Biochemist: The target is large ribosomal subunit protein uL11B/uL11C from Bacillus cereus: MAKKVLKVVKIQLPAGKANPAPPVGTVLGPTGVNIMMVCKEYNALTQGQAGMIIPAEITIYEDRSFSMKIKTAPVAELLKREAGISKGSGEPNKSKIGSITEEKLREIAEYKFPDMNAASVEAAMRTIEGTARSMGITVQK

The starting design is an 89-residue minibinder: MSLKEIAEKIAKIVEESEDFFEYEEELLRLQKEFIEIVENGDYKDYWTIGLYYGIKSFYNALKNGEKIVNDKDDREIFLDNLREWLARQ

The two are predicted to dock like this:
């Protein structure tokens, strides 16, 4: 018999900073799930995204086990972080506001690949480069 | 002891040690005391409730001999919870 879902919880936490302090303890404590294991899994999955708030969907089962689905940070946020800017261009293609290296573009693509419908990392890179261009961020080779 | 005094002692042990099974008796006693004070009281403060759940999880792992208590990542999560709570006292 498939595990029966007890509860589905959505939380947003700073990447790599999950611990039982609010909201984690207050939302998950009553479910009986192993909160430390949830925090450890969240921190492992959000490793490398420091400085971002990453949403997670946590499914808790009757046997107090859990599964977790996190979303990777939006491509726009990753691009802003790597280019050293806090705001995208309000007028795409009107001005350049930053740049990233092709190597950094590949790192973003590899990170985003599980969440994209791209056939390859190279295809993902082209999609992400298009997003960068629309934000006023150039890719340097 | 007060909740703050208990948390301070737990944090000191966790900060200064890498094998918590050598400190098992003292850690179990401190954690159990914290748990009992919270469970017998009427605490509505979400920060204290959060720490209670963190301590309860670590207590159960230590009591069951689970090596997760010596894991560096789990130790850091536990310490962050303690430190955030202590800073608010």
């Amino acid at each position: 018999m498939a595990k029966k879902v007890l509860k589905v919880v959505k939380i947003q936490l700073p990447a790599g900073k999950a611990n039982p302090a609010p909201p984690v303890g207050t939302v998950l404590g009553p479910t009986g799930v192993n909160i430390m294991m949830v925090c450890k899994e969240y921190n492992a999955l959000t490793q490398g995204q420091a400085g971002m708030i990453i949403p997670a969907e946590i499914t808790i089962y009757e046997d107090r086990s859990f599964s977790m689905k996190i979303k990777t940070a939006p491509v726009a946020e990753l691009l802003k972080r790597e280019a050293g800017i806090s705001k995208g261009s309000g007028e795409p293609n009107k001005s350049k506001i930053g740049s990233i290296t092709e190597e950094k573009l590949r790192e973003i693509a590899e990170y985003k690949f599980p969440d994209m419908n791209a056939a390859s990392v190279e295809a993902a890179m082209r999609t992400i480069e298009g997003t960068a261009r629309s934000m006023g961020i150039t890719v340097q080779k | 002891m007060s909740l703050k005094e208990i948390a301070e002692k737990i944090a000191k042990i966790v900060e200064e040690s890498e094998d918590f099974f050598e400190y098992e008796e003292e850690l179990l006693r401190l954690q159990k005391e914290f748990i009992e004070i919270v469970e017998n009281g009427d605490y509505k403060d979400y920060w204290t409730i959060g720490l209670y759940y963190g301590i309860k999880s670590f207590y159960n792992a230590l009591k069951n001999g689970e090596k997760i208590v010596n894991d560096k990542d789990d130790r850091e999560i536990f310490l962050d919870n303690l430190r955030e709570w202590l800073a608010r006292q």

Where do they meet?

Structural biologist: Binder helix 3 lies against target A21, P22 and parts of the stretch from G25 to M36. A binder loop reaches target M37 and K40, while helix 4 covers target N19, P20, M36, C39 and K40. All structures and outcomes here are computed, not measured.

Biochemist: With that design as the current lead, what does W47R/N81V do?

Structural biologist: It is predicted to weaken binding greatly. Binder W47 in helix 3 rests on target A21 and P22, and N81 in helix 4 on target N19 and P20. Losing an aromatic face against proline may hurt, but the variant has no reliable placement, and neither edit can be blamed alone.

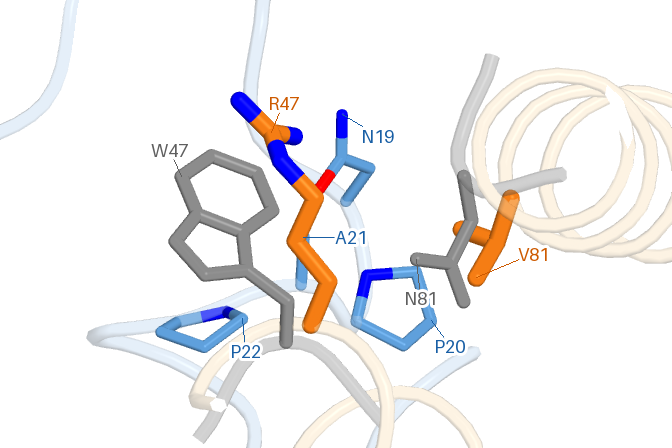
Binder edits W47R/N81V, with old side chains gray, new ones orange, and target N19, P20, A21 and P22 blue. These views use one predicted model apiece and draw its polar contacts as dashes; a bond that most other predictions lack is treated as absent in the text.

Biochemist: And G54M, in helix 3?

Structural biologist: That is predicted to be strongly deleterious. The glycine just grazes target P20 and M36, so there may be little room for methionine, though the resulting complex is too uncertain to show it.

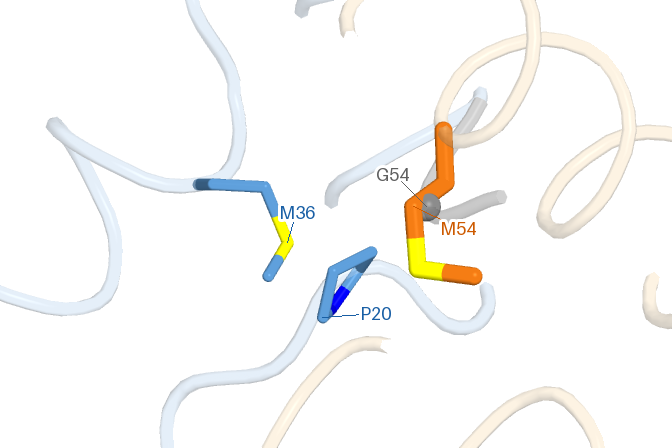
Binder edit G54M beside target P20 and M36.

Biochemist: What about D80T, in helix 4?

Structural biologist: Predicted binding is much weaker. The aspartate only brushes target N19, and the variant cannot be placed confidently, so the contacts leave this unexplained.

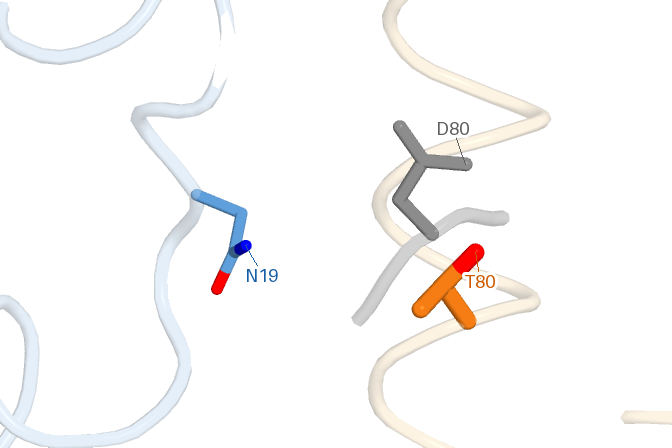
Binder edit D80T beside target N19.

Biochemist: How does D71W fare in the loop?

Structural biologist: It is predicted to weaken binding. The aspartate forms a salt bridge with target K40, which uncharged tryptophan cannot replace. That may be the cost here, although no dependable arrangement emerges.

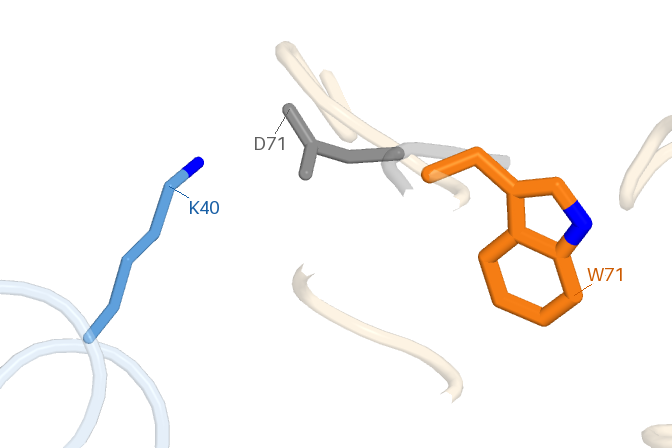
Binder edit D71W with target K40.

Biochemist: And I77L, in helix 4?

Structural biologist: It is predicted to be highly deleterious. The isoleucine nestles among target N19, M36, C39 and K40. Leucine branches differently and may fit poorly there, but its placement is uncertain. The starting design remains the current lead.

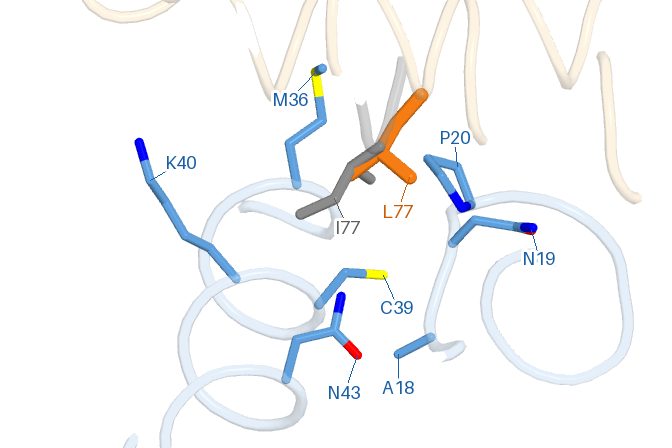
Binder edit I77L among target residues including N19, M36, C39 and K40.

Biochemist: What does Y46E do in helix 3?

Structural biologist: It is predicted to strengthen binding, and becomes the current lead. Tyrosine touches target P22 and T26, whereas glutamate keeps only P22. Binder I49 now meets target T26, and binder Y53 reaches target P30, suggesting that removing the ring lets the helix settle differently.

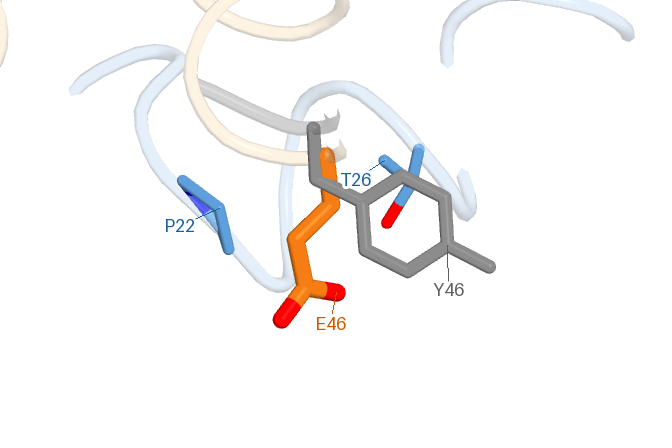
Binder edit Y46E with target P22 and T26.

Biochemist: And A61M, further along that helix?

Structural biologist: The prediction is neutral, so alanine stays. It has no consistent partner, while methionine reaches target M36, as does binder S57 in this variant. The added contact brings no clear advantage here.

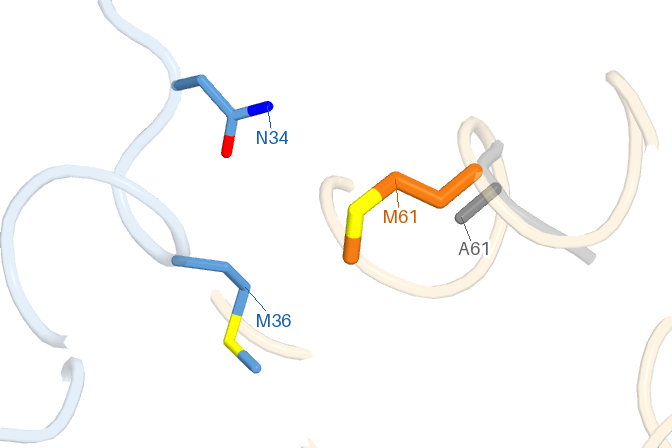
Binder edit A61M near target N34 and M36.

Biochemist: What about D74V/F78Y, in helix 4?

Structural biologist: The pair is predicted to be beneficial, and both join the current lead. Position 74 trades a salt bridge with target K40 for nonpolar contact with target M36, and tyrosine leans on M36 where phenylalanine only skims it. Binder I68 also gains target M37, and binder D73 meets K40. Better burial of M36 may explain the gain, but this trial cannot separate the edits.

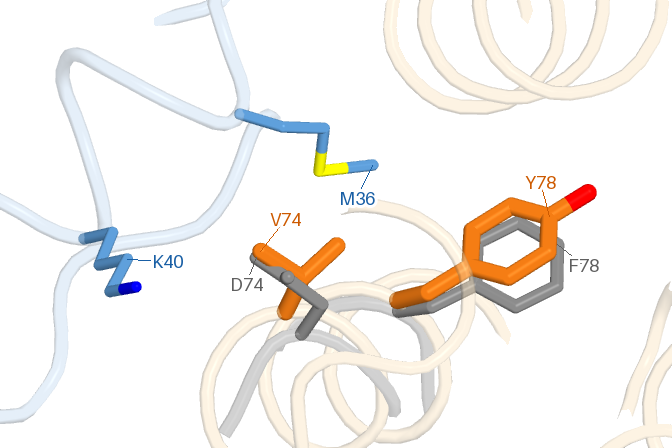
Binder edits D74V/F78Y with target M36 and K40.

Biochemist: How does E46S compare?

Structural biologist: It is predicted to be neutral and is not kept. Serine touches target P22 as glutamate does, so negative charge seems unnecessary there.

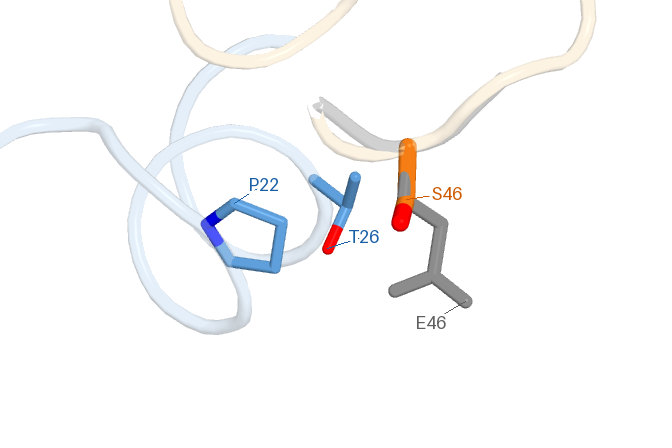
Binder edit E46S with target P22 and T26.

Biochemist: And G54L?

Structural biologist: That is predicted to weaken binding sharply. Leucine presses on target P20 and M36, which glycine scarcely reaches. Binder F58 gains M36 and binder I77 shifts from M36 to P20, but binder Y53 loses target I35 and binder D73 loses target K40. Taken with G54M, this suggests that bulk here disturbs the surrounding fit.

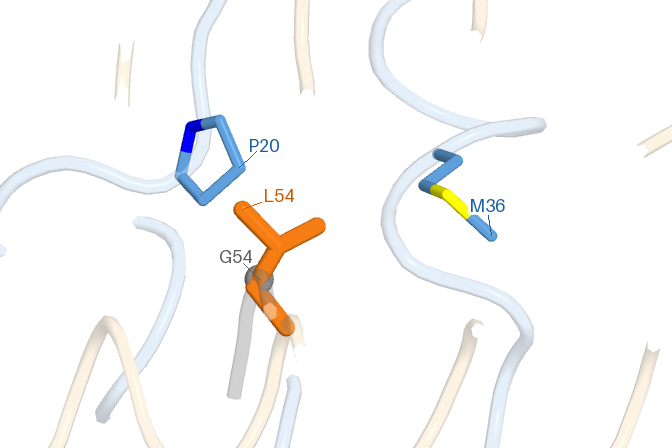
Binder edit G54L beside target P20 and M36.

Biochemist: What does E46H/D73W do?

Structural biologist: Predicted binding is about the same, so neither is carried forward. Histidine keeps target P22 and adds T26. In helix 4, tryptophan keeps target K40 and adds N43 and A44. A wider footprint need not be a better one.

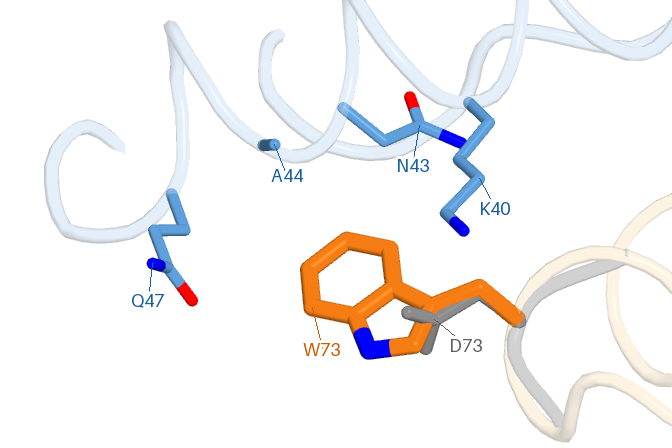
Binder edit D73W with target K40, N43, A44 and Q47.

Biochemist: And D80T on the current lead?

Structural biologist: Here it is predicted to be neutral, and aspartate stays. Either side chain makes only glancing contact with target N19. The same edit is very costly in the starting design, so perhaps the improved interface tolerates more.

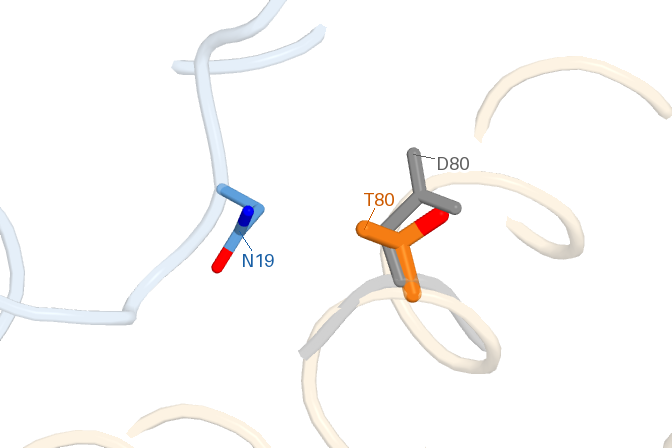
Binder edit D80T near target N19.

Biochemist: What about A61M on the current lead?

Structural biologist: Now it is predicted to be beneficial, and it is kept. Methionine again reaches target M36, which alanine does not. Binder S57 gains a hydrogen bond to the M36 backbone, and binder D73 turns its contact with target K40 into a salt bridge, although binder V74 loses M36. The methionine's value apparently depends on its surroundings, which now include D74V/F78Y.

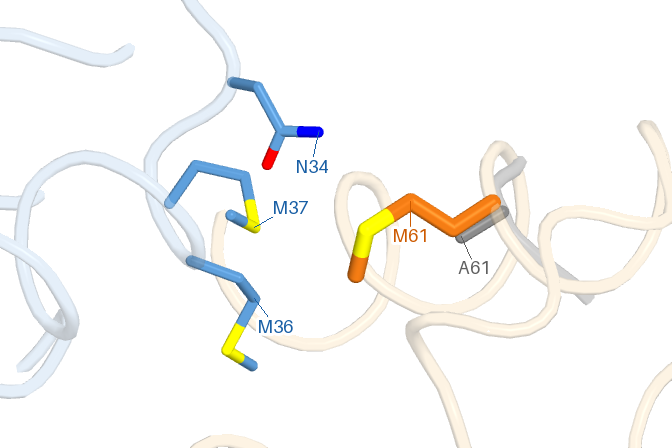
Binder edit A61M with target N34, M36 and M37.

Biochemist: How does I77P fare?

Structural biologist: It is predicted to be neutral and is set aside. Proline keeps target N19 but gives up M36, C39 and K40, and binder D71 loses its salt bridge. Binder I68 and D73 settle against K40, and V74 against M36, perhaps compensating. Proline usually strains a helix, and the contacts do not explain why it is tolerated when leucine, in the starting design, is not.

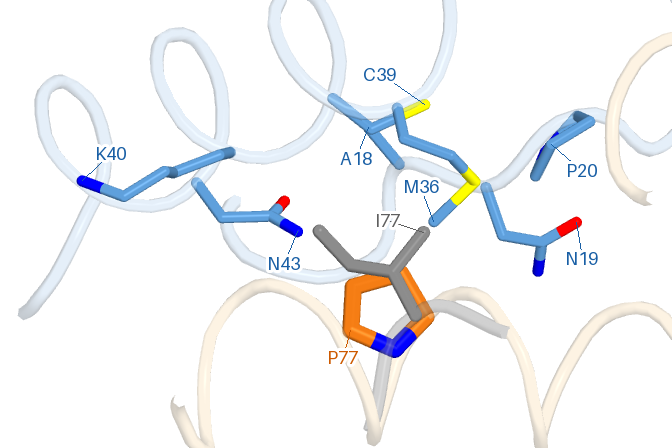
Binder edit I77P among target residues including N19, M36, C39 and K40.

Biochemist: And G50S/N81M?

Structural biologist: The pair is predicted to be neutral, so neither stays. In helix 3, glycine lightly touches target P20 and G25, while serine meets target A21, P22 and G25 and hydrogen bonds to the T26 backbone. Methionine keeps the asparagine's partners, target N19 and P20, and binder F58 gains target M36. The edits could each be harmless, or could cancel.

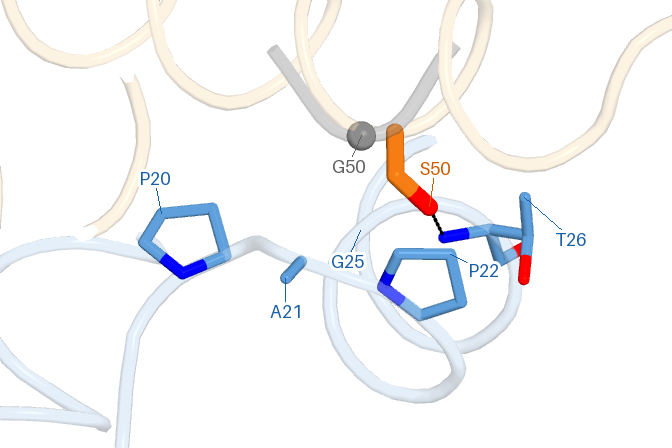
Binder edit G50S with target P20, A21, P22, G25 and T26.

Biochemist: What does I68D do in the loop?

Structural biologist: It leaves predicted binding essentially unchanged and is not adopted. Both side chains touch target M37, so a hydrophobic one seems optional. Binder D71 and D73 come to rest against target K40, while D73 loses its salt bridge.

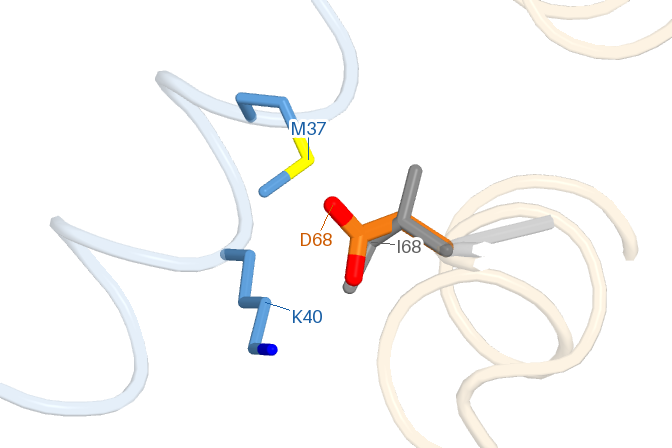
Binder edit I68D with target M37 and K40.

Biochemist: And D71L/Y78F?

Structural biologist: This is predicted to be neutral, and the current lead stands. Leucine gives up the salt bridge to target K40 and finds no stable partner, while phenylalanine holds target M36 as tyrosine does. Binder D73 and V74 lie against K40, V74 regains M36, and binder I68 loses target M37. Neither that bridge nor the tyrosine hydroxyl looks essential in this setting.

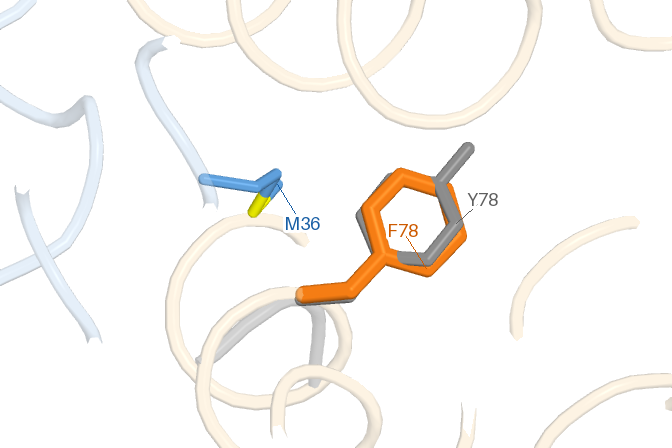
Binder edit Y78F beside target M36.

Biochemist: Which design ranks best overall?

Structural biologist: The one carrying Y46E/A61M/D74V/F78Y, which has a confidently modelled interface and is predicted to bind far better than the start: MSLKEIAEKIAKIVEESEDFFEYEEELLRLQKEFIEIVENGDYKDEWTIGLYYGIKSFYNMLKNGEKIVNDKDVREIYLDNLREWLARQ

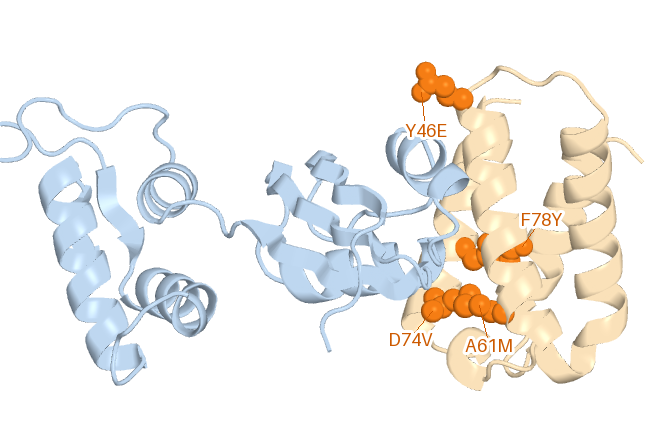
The final complex, with the target pale blue, the binder pale orange, and side chains that differ from the start as orange spheres.

Biochemist: So what does this target want from a binder?

Structural biologist: The predictions favor nonpolar surface around target M36, supplied by binder M61, I77 and an aromatic ring at 78. Binder W47 covers target A21 and P22, I49 meets target T26, and Y53 spans target G29, P30 and I35. Polar groups complete the interface: binder S57 hydrogen bonds to target N34 and M36, binder E84 to target N19, and acids at 71 and 73 pair with target K40, though either bridge seems dispensable in the best design. At binder 46, glutamate is favored over tyrosine, and serine does about as well.

The predictions argue for keeping glycine at binder 54 and avoiding bulk there. They also disfavor W47R/N81V, D71W, I77L and D80T, at least in the starting design. As D80T and A61M show, an edit's predicted effect can change with the rest of the binder.